The target is a bacterial WD40-like beta-propeller repeat protein, and the sequence used may be a single domain of it. The site is a stretch of beta strands and their adjoining loops, approached by an 86-residue minibinder.

Target sequence: MSAAVNQGKYIAHPFVAPDESYLMWDAEKDGESTPDIYISFRQQDGSWGEAINMGDTINTPLYEQRPKVTPDGKYLFFWKGDVKTRDDGSRYVVGSPYWVDAKIIETLRPKE

Starting binder sequence: SIVYELVELVKEGGKEKEPEADEKELDKFTVIAHNIMTKFLKELDKNPKKQKKLFKKYEKILEKEFGKLDPKLTVKIKIVKEDENN

All structures and binding outcomes described here are computed, and none has been measured.

In the starting model, the binder's first strand pairs with target residues S96 to W99, and a binder loop runs beside target Y92 and V93. The binder's first helix lies across target R66, K68, T70, Y75, F77, W79 and W99. Each round alters the working design, the best so far, and is compared with it.

## Round 1

With E5K, L6Y and M37K, predicted binding is much weaker. Binder E5 originally hydrogen-bonds to target S96 and Y98, while binder L6 and M37 both rest on target W99. The variant has no reliable placement, so its contacts are unknown. Added bulk and charge around the tryptophan could be responsible, as could the charge reversal. None of the substitutions is kept.

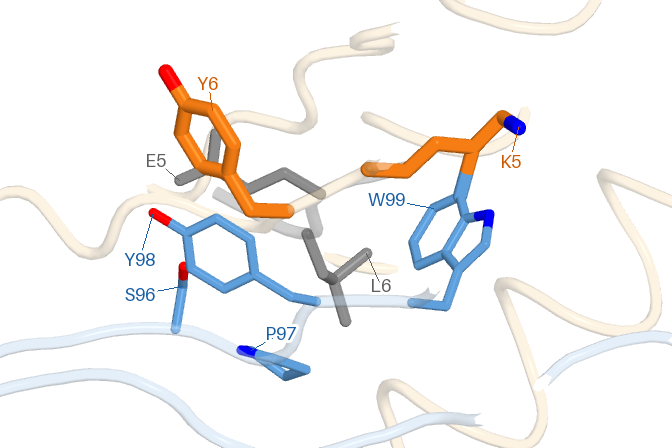
Binder substitutions E5K and L6Y beside target S96, P97, Y98 and W99, with old side chains gray, new ones orange and target residues blue. In every panel, a dashed line is a polar contact in that particular model; some don't hold up in repeat predictions, and the text doesn't count them.

## Round 2

Y4M and T38W together make predicted binding far weaker. Binder Y4 pairs through its backbone with target W99, and binder T38 sits against the target loop at T70 and P71. Tryptophan may be too large for that spot, but the variant cannot be placed with confidence and the cause stays open.

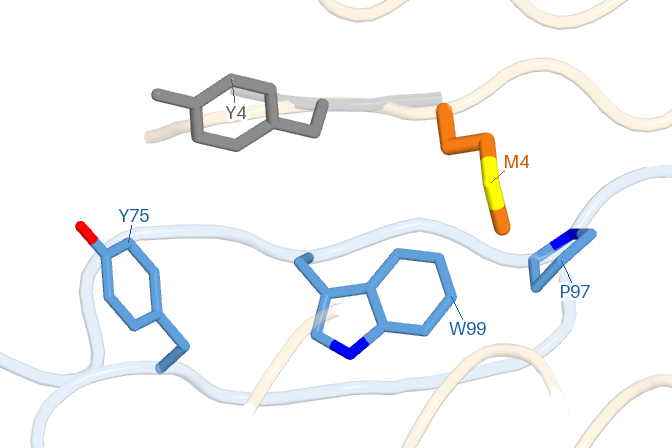
Y4M near target Y75, P97 and W99, with the variant superimposed on the earlier design's pose.

## Round 3

For E18V with A21P, predicted binding is much weaker. Valine cannot reproduce the salt bridge from binder E18 to target K84 or its hydrogen bond to target Y92. Proline lacks an amide hydrogen and may disrupt the backbone pairing of binder A21 with target V93. No dependable pose emerges to distinguish these possibilities.

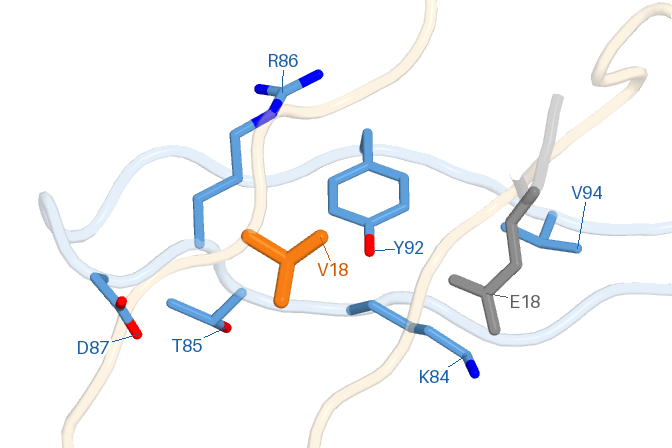
E18V near target K84, R86, Y92 and V94, with the variant superimposed on the earlier design's pose.

## Round 4

Y4F, E5P and L41M give far weaker predicted binding. The variant again lacks a reliable pose. Proline is the likeliest problem, since it suits a paired strand poorly and cannot make the side-chain hydrogen bonds of binder E5. The milder changes at binder Y4 and at L41, which lies on target Y75 and W99, may also contribute.

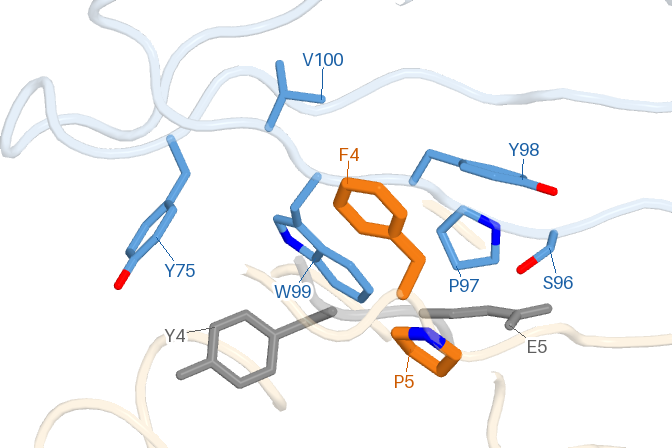
Y4F and E5P beside target Y75, S96, P97, Y98, W99 and V100.

## Round 5

With E20Q and H34F, predicted binding is stronger. In the binder helix, H34 touches target K68 and T70, whereas F34 also reaches V69 and F77. The more hydrophobic ring probably fills this patch better. Binder Q20 stays against target Y92 but gives up the salt bridge to target R86. Neither substitution is tested alone, and both enter the working design.

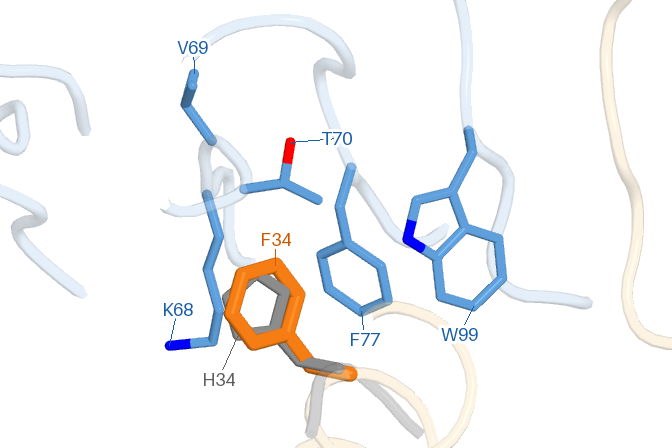
H34F among target K68, V69, T70, F77 and W99.

## Round 6

E5Q paired with D27Q leaves predicted binding much weaker. The salt bridge from binder D27 to target R66 becomes a hydrogen bond from a neutral side chain. Binder Q5 loses the hydrogen bonds to target S96 and Y98, only grazing the latter. Losing the charge pair may loosen the helix, although the two effects are not separated. Both substitutions are dropped.

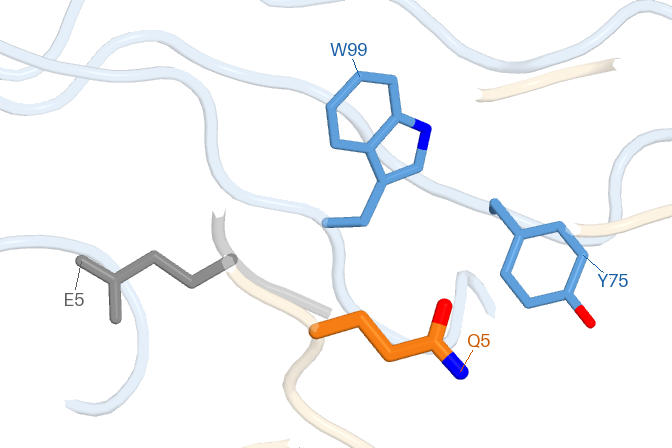
E5Q with target Y75 and W99, the earlier binder superimposed on the variant's pose.

## Round 7

Combining Y4D, A21R and F29Y makes predicted binding far weaker. The binder shifts, and positions 4 and 21 lose their backbone bonds to target W99 and V93. Binder Y29 lies on target W79 just as F29 does. This points toward the two newly charged residues, of which aspartate is also a poor strand former.

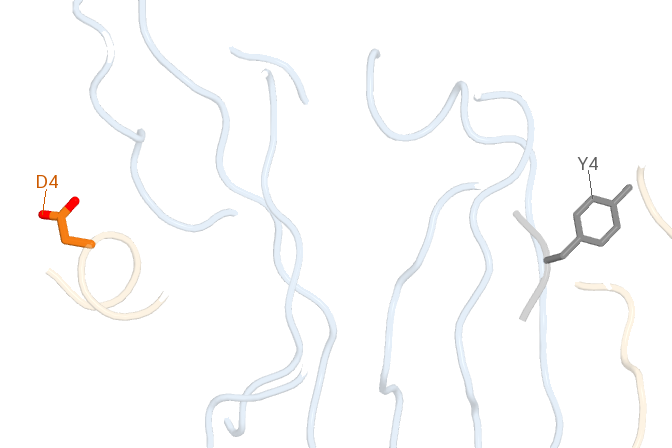
Y4D, with the earlier binder superimposed on the variant's pose and no target residue drawn.

## Round 8

P19L and L41F yield stronger predicted binding. Binder F41 occupies the same place as leucine, against target Y75 and W99, where a ring plausibly offers more surface to the two aromatics. Binder L19 brushes target W79 and G95 in addition to V93 and V94, all lightly. Nearby, binder D45 gains packing against target Y75. The working design takes both substitutions.

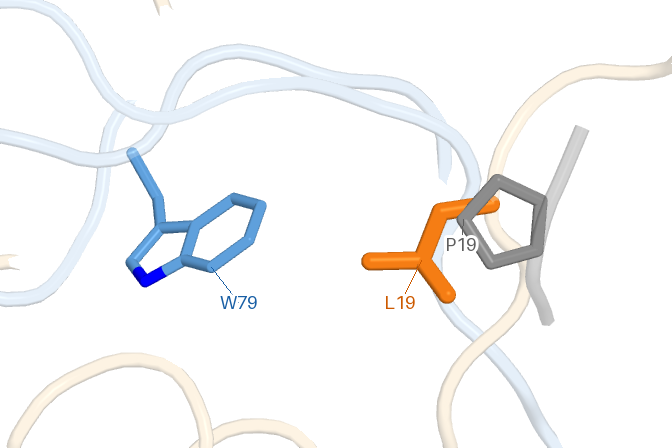
P19L near target W79.

## Round 9

After Y4W, L19N and F41Q, predicted binding is much weaker. The pose moves, binder W4 loses the backbone pairing with target W99, and binder N19 makes no lasting contact. Binder Q41 still meets target Y75 and W99 and adds a hydrogen bond to Y75. That bond appears not to offset the disturbed strand, where binder E5 and L6 also lose contacts.

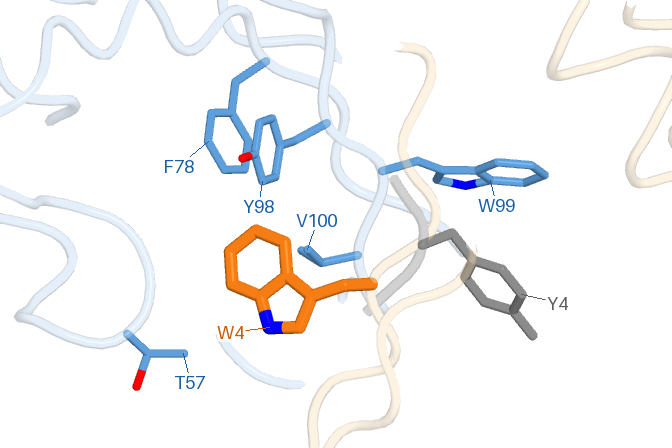
Y4W near target T57, F78, Y98, W99 and V100.

## Round 10

With D22N, E23M and T30L, predicted binding is weaker. Binder M23 trades a salt bridge with target R66 for packing on V93. Binder L30 stays on target F77 and reaches P97, but loses threonine's contact with K68 and hydrogen bond to W79. Binder N22 no longer skims target R91 and Y92, and the pose shifts. The new hydrophobic contacts seem a poor exchange for the polar ones.

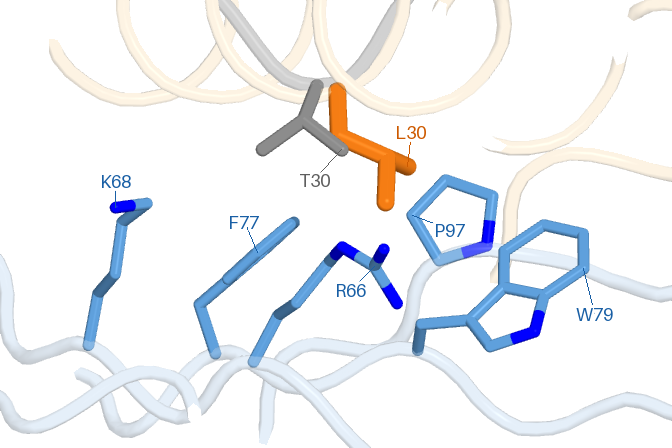
T30L among target R66, K68, F77, W79 and P97.

## Round 11

E18D, A21E and D27I result in far weaker predicted binding. Binder I27 touches target R66 but cannot pair with its charge. In the displaced pose, binder D18 and E21 lose hold of target V94 and V93, respectively. As in round 6, removal of the D27 carboxylate accompanies a large loss, though other changes again share the blame.

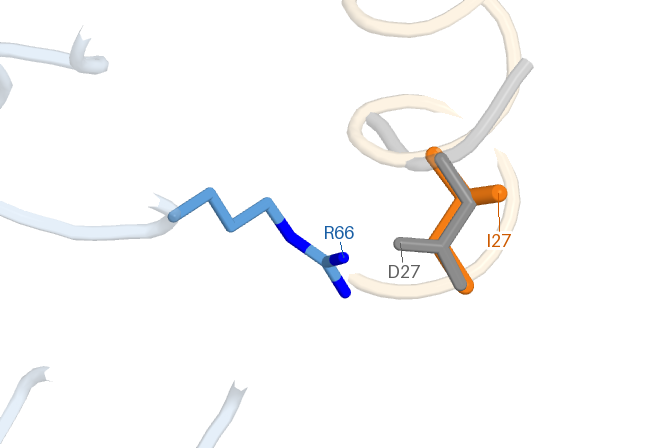
D27I beside target R66.

## Round 12

Under E8M, L19P and E84L, predicted binding is essentially unchanged. Binder M8 turns a glancing contact with target P97 into packing, the restored P19 only skims target V93 and V94, and binder position 84 has no stable contact either way. The tolerated reversion hints that F41 supplies most of the gain in round 8, unless M8 compensates here. The working design stays as it is.

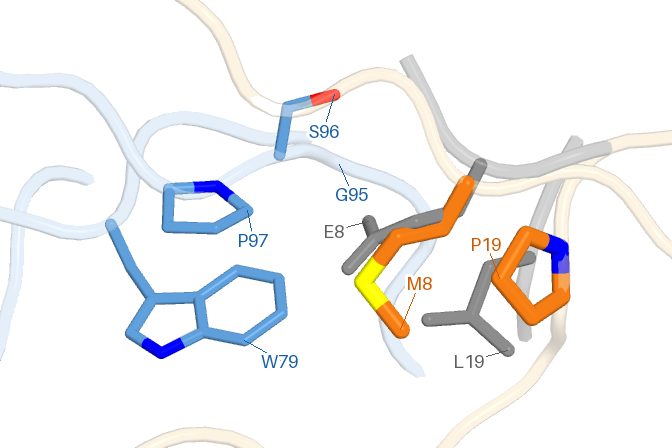
L19P and E8M near target W79, G95, S96 and P97.

## Round 13

For I2E, E18R and F34R, predicted binding is weaker. Binder R18 gains a salt bridge to target D82 and a hydrogen bond to the V94 backbone, while binder E2 loses isoleucine's light contacts. Binder R34 leaves target V69, T70 and F77 and lies against K68 and W99, an arrangement that may bring like charges together. The pose shifts and binder Y4 loses its pairing with target W99, so the new bonds apparently fall short of what is lost.

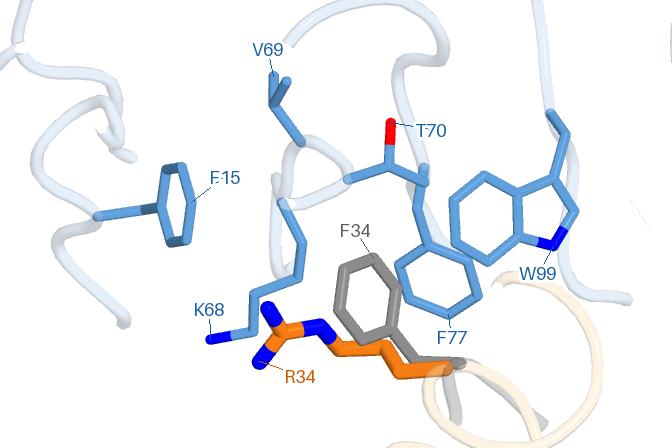
F34R among target F15, K68, V69, T70, F77 and W99.

## Round 14

E5Q, V7E and D22T produce stronger predicted binding. This time binder Q5 keeps the hydrogen bonds and packing with target S96 and Y98. Position 5 thus seems not to need a charge, which casts more suspicion on D27Q in round 6. Binder E7 grazes target S96 as valine does, and binder T22 moves its faint contact from target R91 and Y92 to V93. Binder V80 newly meets target Y98, but the contacts do not clearly explain the gain. All three substitutions join the working design.

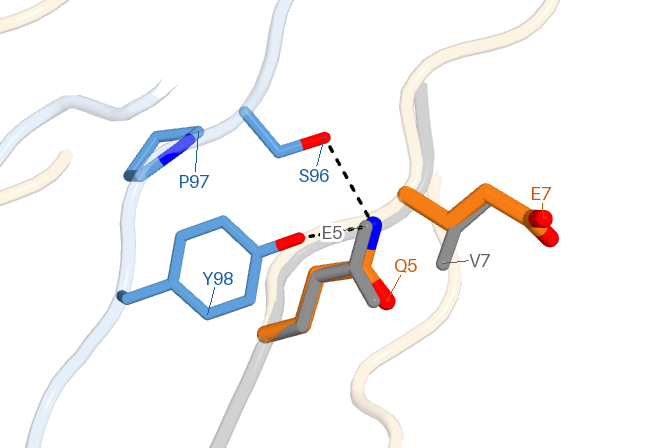
E5Q and V7E beside target S96, P97 and Y98.

## Round 15

With L6K and F41L, predicted binding is much weaker. Binder L6 bonds through its backbone to target S96 and P97 and packs against P97 and W99, whereas K6 merely brushes S96 in a shifted pose. Binder L41 retains its contacts with target Y75 and W99. A charge on this hydrophobic patch is probably the main cost, though the reversion may add to it.

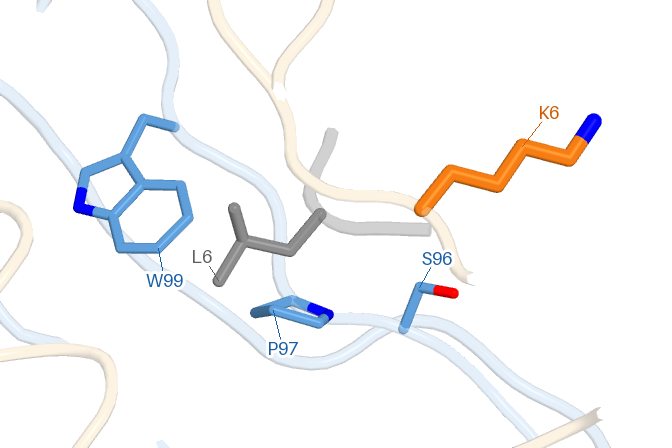
L6K beside target S96, P97 and W99.

## Round 16

L6V and A21M leave predicted binding about the same. Binder V6 preserves leucine's backbone bonds and packing, suggesting that a smaller aliphatic side chain suffices. Binder M21 keeps the backbone bond to target V93 and adds packing there, while binder E23 loses its salt bridge to target R66. Neither substitution is adopted.

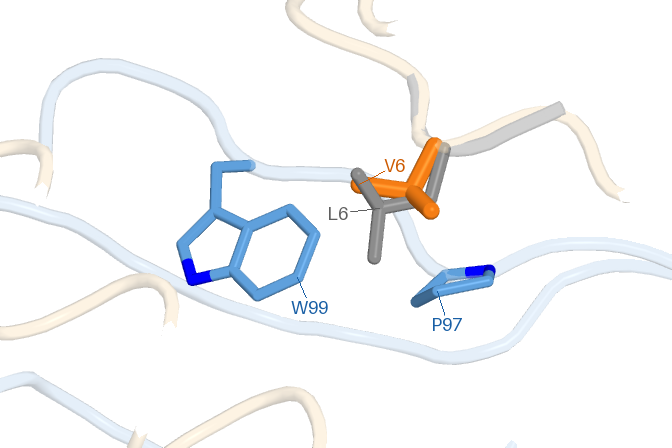
L6V beside target P97 and W99.

## What the predictions favor

The best design overall comes from round 14 and carries E5Q, V7E, P19L, E20Q, D22T, H34F and L41F. Its modelled interface is confident, and its predicted binding is much stronger than that of the starting binder.

Final binder sequence: SIVYQLEELVKEGGKEKELQATEKELDKFTVIAFNIMTKFFKELDKNPKKQKKLFKKYEKILEKEFGKLDPKLTVKIKIVKEDENN

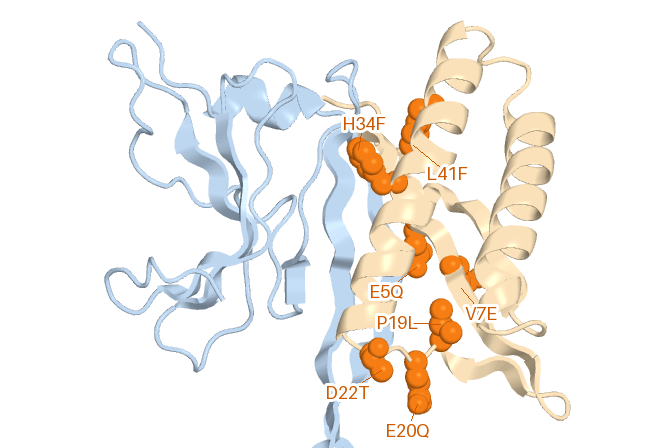
The final complex, with the target pale blue, the binder pale orange and side chains that differ from the start shown as orange spheres.

Because substitutions come in groups, preferences at single positions are inferences. The predictions favor an intact binder strand along target S96 to W99, with glutamine or glutamate at position 5 and leucine or valine at 6. Tyrosine is the safest choice at 4, since every variant replacing it has much weaker predicted binding, although the contacts do not show why. Binder position 21 pairs with target V93 and accepts alanine or methionine.

On the binder helix, the models favor phenylalanine at 34, against target K68, V69, T70 and F77, and at 41, against target Y75 and W99. They retain M37 on target W99 and compact threonines at 30 and 38. An acidic side chain facing target R66 appears useful, especially at binder position 27. The changes to avoid are proline at binder positions 5 and 21, charge at 4, 6, 21, 34 or 37, a large ring at 6 or 38, and loss of the carboxylate at 27.